Mutations in a minibinder against an Acetobacter RNase A-like domain

An arginine, set in a loop between a lysine and a proline, was the most distinctive residue of the site studied on an RNase A-like domain-containing protein from Acetobacter. The binder was a 94-residue minibinder. All structures and binding effects described here were computed, and none was measured.

Target sequence: MEAGKEIDLEPLNHLGAGGYVLSNHVALTDERIAYRFTVEKRPAVSCFASAKEAEDVIGRVLHENGHKIDHWLKTARKGAKLEVEGRVSEEGAFIVRATDRERRRARSIQIVIVNEVLNGLVYYIHTFRLY

Starting binder: GRVILRARDRDGRKEAVLIVTPEEGGRATIAFDLESRNARGEIEQSLSFERRVRARTLDEALAALVDIAYEETKGDKRLREVTEEALIDLYLWL

This is the structural model for those sequences.
């Protein structure tokens, strides 16, 4: 797979259309967040106010890390994971920790991507966390 | 099968190891070890436990792990903070 392609918003459109990561992290009600703590037992919940905001943040961070990702794609085994990180300025991005349950504005994001082809892309987003 | 997960921060001072061993009857054994060291290599925080729980899936075992970790760190603010960060790191890689 050609590793020289620029990072753009198309992987985020795929994730938005696929919905799973965004459905667990976008526009969550307080009741849904509480459910993730009480039933799913998550230690923290990372939230975006909208799908567009999630796509903007994630796409920007992937783009900013484009050189690191391109190098990794050339050297890593299929199925390997890479962590990239970036800054978050959007006010609708917040994290809730199980220990205090308060919405706290996030300033940073870590994204884990996987070296496997998905829907014509050379890698896919495994998960992320805000902090 | 048996699942082994490791989370380590960038400078190697914090390390968490989770081992989930499936057993018969919808049970699993959870072994969790956490160490946080200072710049001199001395342990500042540690938490270690092993518990047998009802869990048929990894998700159920992780839910049990979180409950146990919060119980084990009750009353120790610093240890709870370090443990929560380790749990978040383990979840990031799952």
């Amino acid at each position: 797979m050609e590793a020289g392609k620029e990072i753009d918003l198309e992987p985020l459109n795929h994730l938005g259309a696929g919905g799973y990561v965004l459905s667990n992290h976008v526009a969550l009600t307080d009741e849904r967040i509480a459910y993730r703590f009480t039933v799913e037992k998550r230690p923290a919940v990372s939230c975006f106010a909208s799908a567009k905001e999630a796509e903007d943040v994630i796409g920007r961070v992937l783009h900013e890390n484009g050189h690191k990702i391109d190098h990794w794609l050339k050297t890593a085994r299929k199925g390997a994971k890479l962590e990239v990180e970036g800054r978050v300025s959007e006010e609708g991005a917040f994290i809730v920790r199980a220990t205090d349950r308060e919405r706290r504005r996030a300033r940073s994001i870590q994204i884990v991507i996987v070296n496997e082809v998905l829907n014509g892309l050379v890698y896919y987003i495994h998960t992320f966390r805000l902090y | 099968g048996r699942v082994i997960l490791r989370a380590r921060d960038r400078d190697g001072r914090k390390e968490a190891v989770l081992i989930v061993t499936p057993e018969e009857g919808g049970r699993a054994t959870i072994a969790f070890d956490l160490e946080s060291r200072n710049a001199r290599g001395e342990i500042e925080q540690s938490l270690s436990f092993e518990r047998r729980v009802r869990a048929r899936t990894l998700d159920e075992a992780l839910a049990a792990l979180v409950d146990i970790a919060y119980e084990e760190t009750k009353g120790d603010k610093r240890l709870r903070e370090v443990t929560e960060e380790a749990l978040i790191d383990l979840y990031l890689w799952l």

Each candidate was compared with the parent sequence, the best design up to that point. All mutations were in the binder.

Candidate 1. Under E84→G, L87→F and L92→F, all in helix 2, predicted affinity went down. Neither the starting binder nor this candidate could be placed reliably on the target, so no contacts explained the decline. The parent sequence was kept.

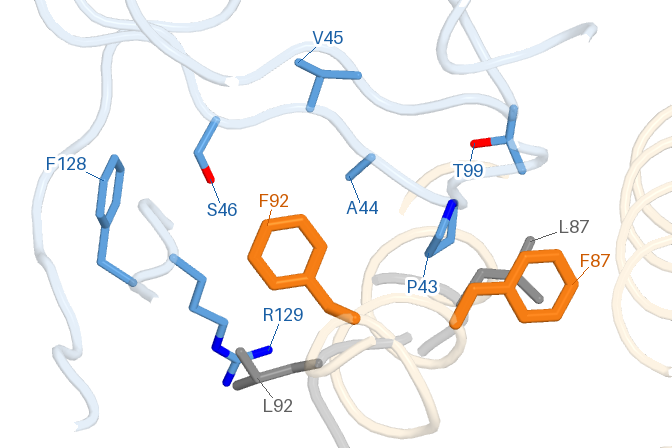
L87→F and L92→F near target P43, F128 and R129, with the old binder laid onto the new pose; old side chains are gray, new ones orange and target residues blue. Each close-up shows one of several predicted models, with close polar atoms joined by dashes; the text goes by what most predictions agree on, which may be fewer bonds.

Candidate 2. Following A63→V and Y70→F in helix 1 and I88→L in helix 2, the binder was expected to bind less tightly. Its placement remained uncertain, leaving the cause unknown, and the mutations were discarded.

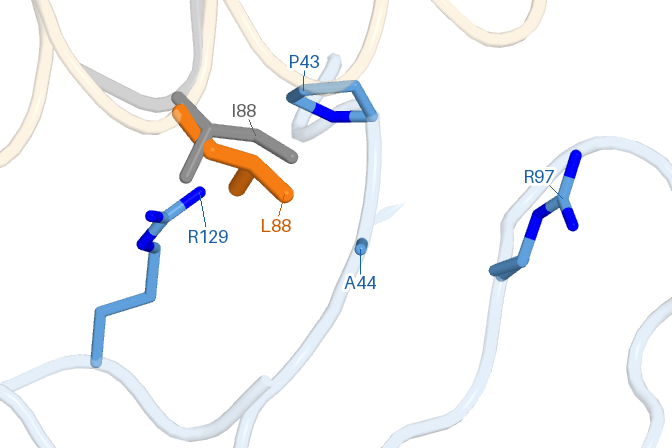
I88→L with target P43, A44, R97 and R129.

Candidate 3. L62→F, in helix 1, seemed to enhance predicted affinity. A credible bound arrangement emerged, in which F62 only grazed target P43. So light a contact did not explain the gain, although the larger side chain may have helped settle the helix. This became the parent sequence.

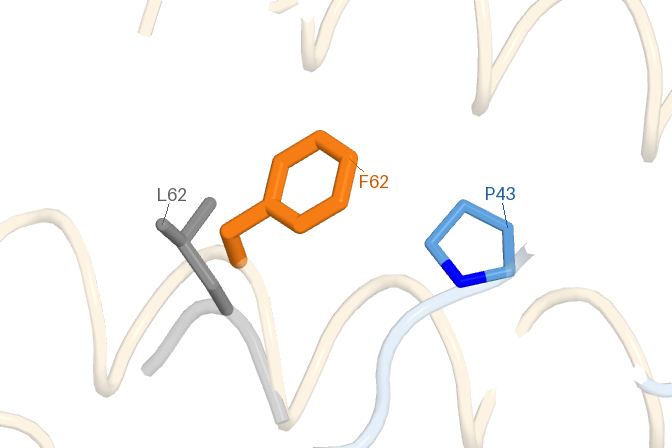
L62→F beside target P43.

Candidate 4. The binder with F62→Y, D67→E and L92→F was predicted to underperform the parent sequence by far, and was dropped. Binder D67 had formed a salt bridge with target K41, while L92 had nestled against target Q110, V112, T127, F128 and R129. No reliable pose remained. Phenylalanine may have crowded that patch, but the other mutations could also have been responsible.

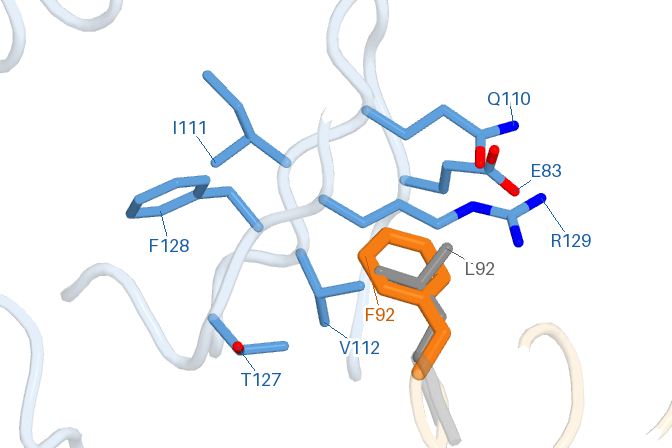
L92→F among target Q110, V112, T127, F128 and R129.

Candidate 5. With Y70→R, E85→D and W93→S, the modelled hold on the target loosened sharply. Binder Y70 had rested on target A98 and T99, binder E85 had paired with target R97, and W93 had covered target K81, E83 and V112. Removing the rings and shortening the acid plausibly undermined these contacts. The binder could no longer be positioned with confidence, and the parent sequence stayed.

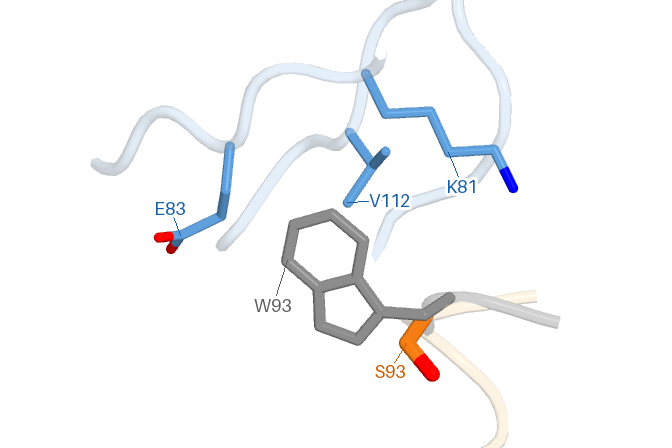
W93→S near target K81, E83 and V112, with the candidate laid onto the earlier pose.

Candidate 6. Under Y91→F, in helix 2, predicted affinity held roughly steady. The ring still lay against target R42 but lost its hydrogen bond to it, suggesting that the hydroxyl contributed little. The parent sequence kept Y91.

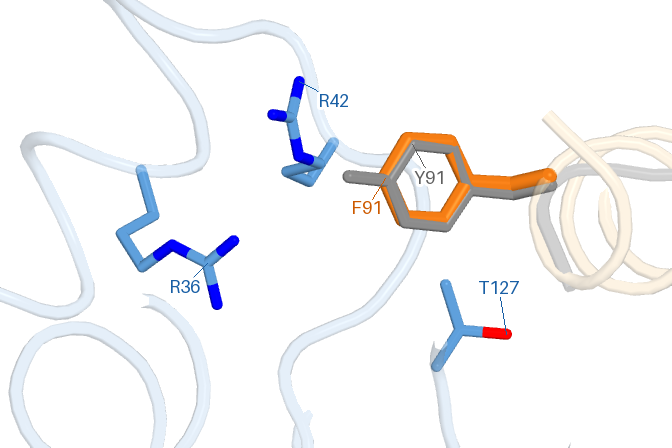
Y91→F with target R36, R42 and T127.

Candidate 7. Following F62→W, A63→Q and E84→L, the binder was expected to bind far less tightly. Binder E84 had made a salt bridge with target R97 and hydrogen bonds to the side chain and backbone of T99, which leucine could not reproduce. The bulkier residues at 62 and 63 may also have fitted poorly beside target P43 and K41. The pose became unreliable, and nothing was carried forward.

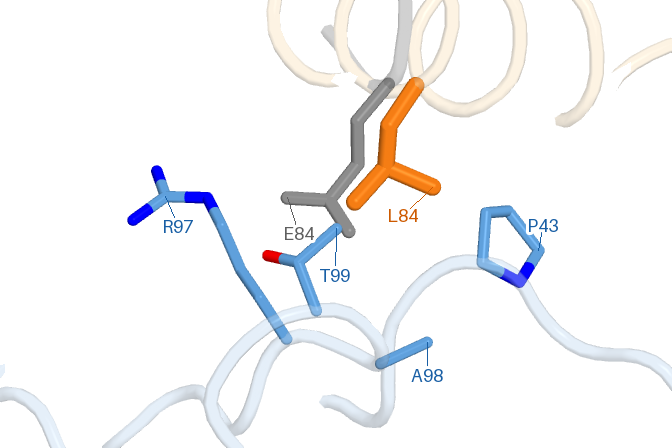
E84→L facing target R97, A98 and T99.

Candidate 8. E84→D, L87→F and D89→E seemed to diminish predicted affinity greatly, and were rejected. Binder L87 had leaned on target P43, and D89 had paired with target R129. Both acids kept their charge, yet no dependable pose survived, so their reach or the bulk at 87 may have mattered.

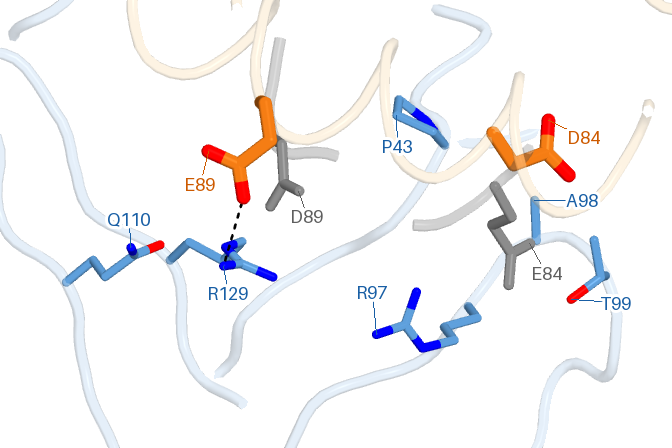
E84→D and D89→E near target R97, T99 and R129.

Candidate 9. The binder with E84→I, Y91→W and W93→K was predicted to fall far short of the parent sequence, which was retained. Isoleucine lacked the polar group that had engaged target R97 and T99, tryptophan added bulk beside target R42, and lysine brought positive charge toward target K81. Any of these could have cost the candidate its defined pose.

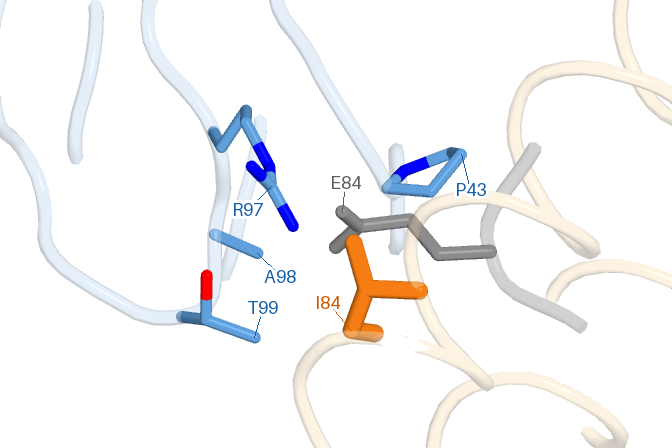
E84→I with target P43, R97, A98 and T99.

Candidate 10. With D67→Q, I88→F and Y91→R, the modelled hold loosened markedly, and the set was discarded. Glutamine removed the charge that had paired with target K41, phenylalanine enlarged a residue lodged against target P43, A44 and R129, and arginine faced target R42. Repulsion and crowding were plausible causes, though no trustworthy pose remained to confirm them.

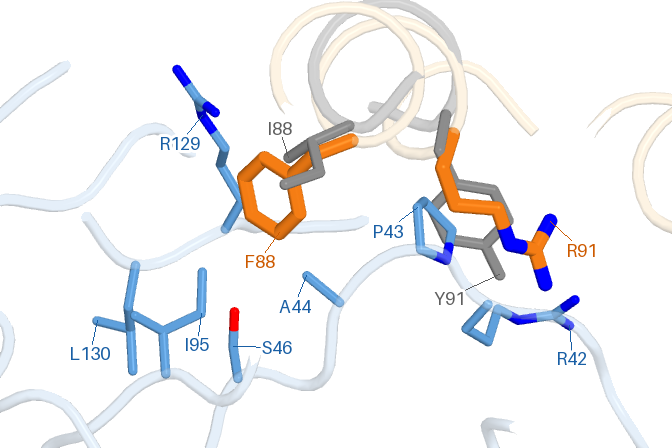
I88→F and Y91→R near target R42, P43, A44 and R129, with the candidate laid onto the earlier pose.

Candidate 11. Under V3→T, E24→R and Y91→D, predicted affinity went up substantially. Binder D91 replaced tyrosine's hydrogen bond to target R42 with a salt bridge and also met target P43. Positions 3 and 24, in strands 1 and 2, had no persistent target contact before or after. Charge pairing was the likeliest explanation, although this candidate did not isolate it. All three mutations were carried forward.

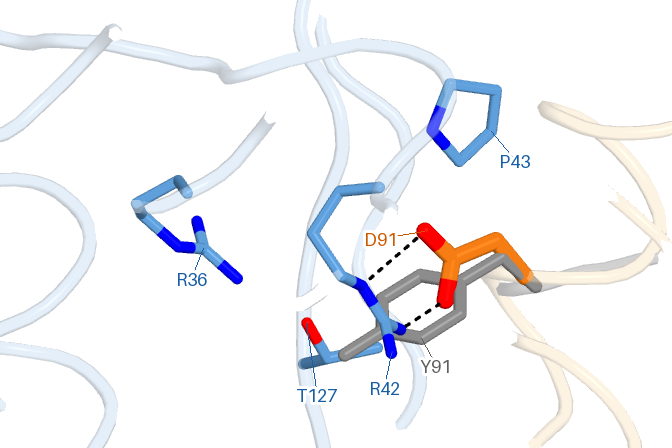
Y91→D with target R36, R42, P43 and T127.

Candidate 12. Following D91→F, the binder was expected to bind less tightly. The ring lay against target R42, but the salt bridge and the P43 contact disappeared. Since phenylalanine had earlier matched tyrosine, this suggested that aspartate supplied at least part of the preceding gain. D91 was retained.

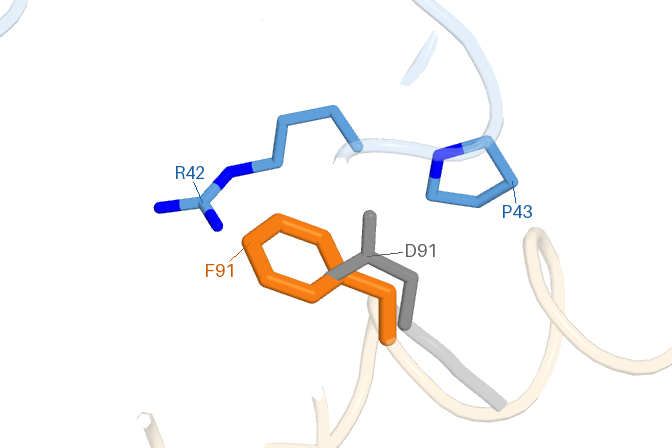
D91→F beside target R42 and P43.

Candidate 13. D9→S, A16→S and L47→Y seemed to enhance predicted affinity. None of these loop and strand positions touched the target consistently, before or after, but binder R10 gained close contact with target Y131. Removing the neighboring acid may have freed R10, though no single mutation could be credited. This became the parent sequence.

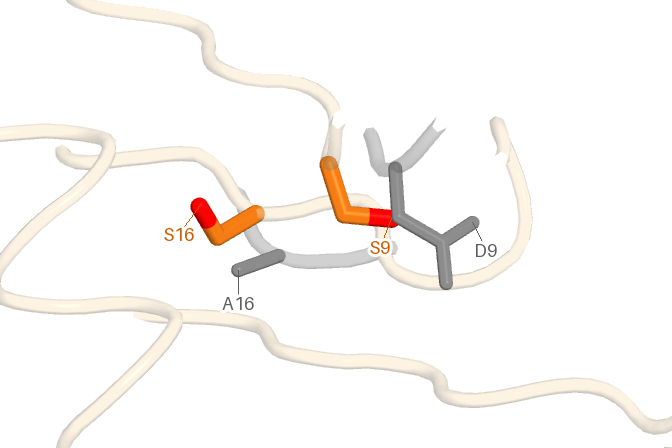
D9→S and A16→S, with no target residue close enough to be drawn.

Candidate 14. The binder with R10→Y was predicted to underperform the parent sequence. In its loop, R10 had formed a salt bridge with target E85, lain along target Q110 and Y131, and hydrogen-bonded to Y131. Tyrosine merely brushed target E85, suggesting that the position needed a long, positive side chain. R10 was kept.

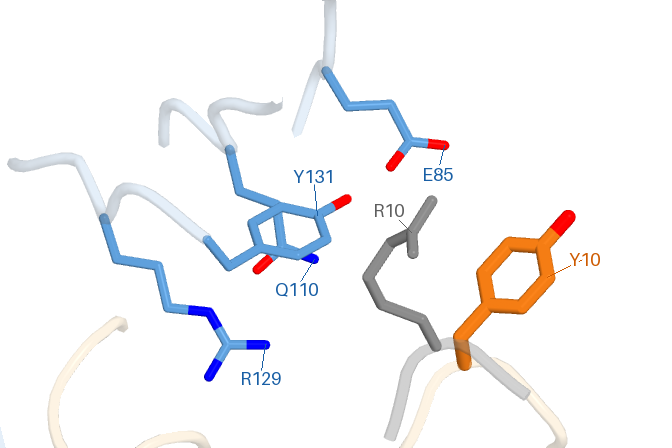
R10→Y with target E85, Q110, R129 and Y131.

Candidate 15. With V66→I, D67→N and Y70→W, the modelled hold loosened considerably. Binder residue 66 shifted from target K41 to P43, and N67 lost the salt bridge and scarcely reached K41. W70 kept target T99 but not A98, and binder L92 parted from target R129. Weaker engagement of K41 probably contributed, and the mutations were dropped.

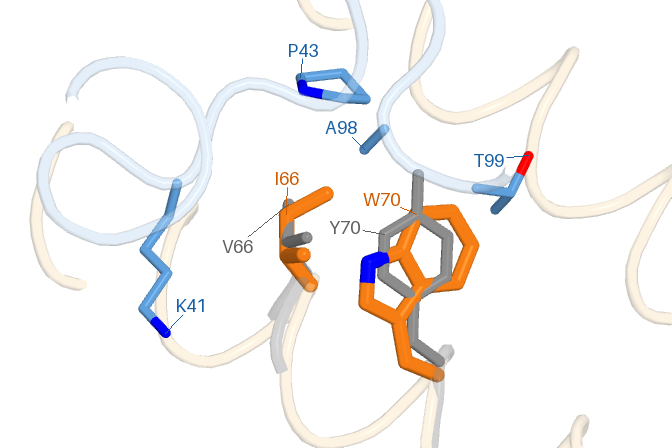
V66→I and Y70→W near target K41, P43, A98 and T99.

Candidate 16. Under D59→I, D89→E and L92→I, predicted affinity went down steeply. Binder D59 had only skimmed target R42, whereas D89 had paired with target R129 and L92 had occupied the patch around target V112 and F128. A longer acid or a differently branched side chain may have fitted poorly there. No convincing pose remained, and the parent sequence stood.

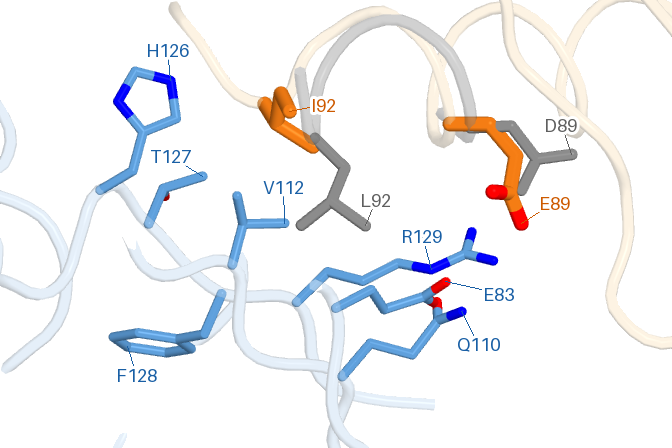
D89→E and L92→I near target V112, F128 and R129, with the candidate laid onto the earlier pose.

Candidate 17. Following D33→E, A63→P and R80→L, the binder was expected to bind more tightly. Binder L80, in helix 2, settled against target T99, which arginine had only grazed. P63 kept alanine's contact with target K41, and position 33, in strand 3, had no lasting target contact. Better packing and less positive charge near a basic surface may have helped. All three mutations were carried forward.

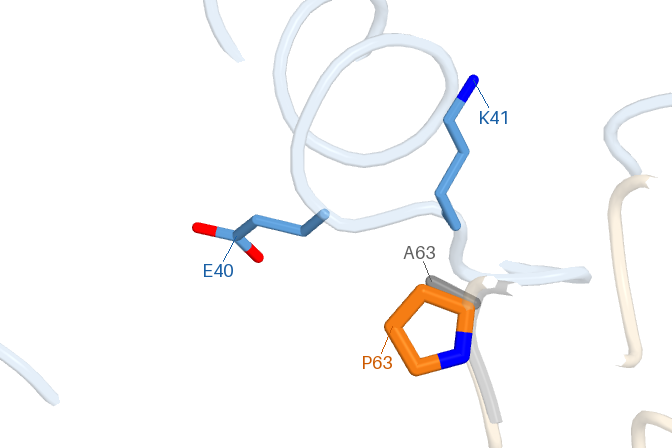
A63→P beside target E40 and K41.

Candidate 18. P63→A, Y70→R and A86→E seemed to diminish predicted affinity severely, leaving no reliable pose. Earlier parent sequences had accommodated A63, and A86 had made no regular target contact. Loss of the Y70 ring from target A98 and T99 was therefore a plausible cause, as in candidate 5, but was never isolated. The parent sequence was kept.

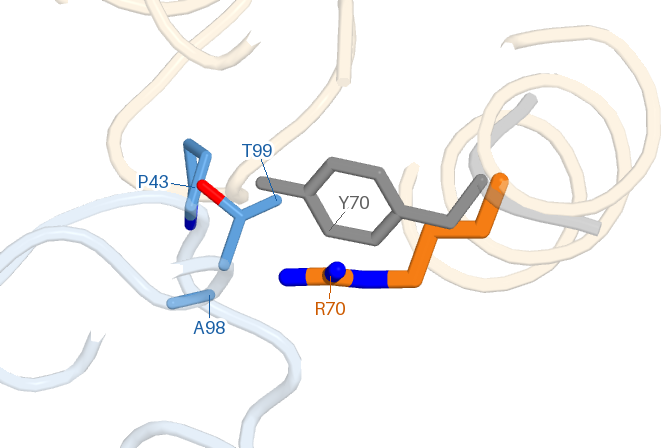
Y70→R near target P43, A98 and T99, with the candidate laid onto the earlier pose.

Candidate 17 was the best design overall, with a confidently modelled interface and much stronger predicted binding than the start. It carried V3→T, D9→S, A16→S, E24→R, D33→E, L47→Y, L62→F, A63→P, R80→L and Y91→D.

Final binder: GRTILRARSRDGRKESVLIVTPERGGRATIAFELESRNARGEIEQSYSFERRVRARTLDEAFPALVDIAYEETKGDKRLLEVTEEALIDLDLWL

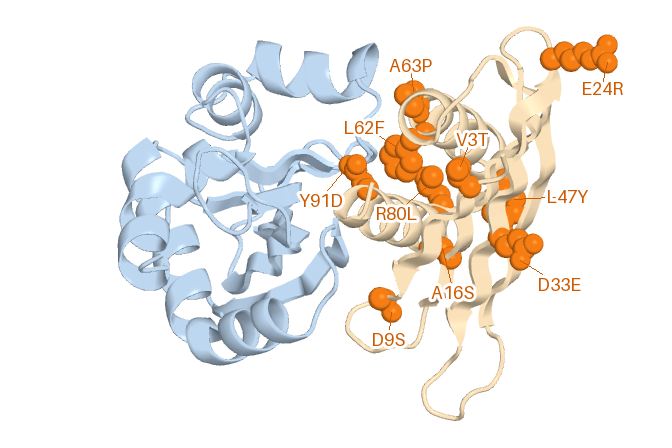
The final complex, with the target pale blue, the binder pale orange and side chains that differ from the start as orange spheres.

The predictions favored acids facing the target's basic residues: binder D91 at R42, D67 at K41, E85 at R97 and D89 at R129, with E84 hydrogen-bonded to the target's A98–T99 loop. Binder R10 supplied the opposite pairing, with target E85.

They also favored closely fitted nonpolar and aromatic side chains. Binder F62, L87 and I88 gathered around target P43, P63 and V66 lay against target K41, and Y70 and L80 covered target T99. Binder L92 sat against target V112 and F128, and W93 against target K81, E83 and V112.

Single mutations supported F62 over leucine, D91 over phenylalanine and R10 over tyrosine; the other preferences rested on contacts and combined mutations. The predictions argued against neutralizing the interface acids or changing their length, enlarging L87, I88 or L92, removing the rings at 70 and 93, and placing positive charge opposite the target's lysines and arginines.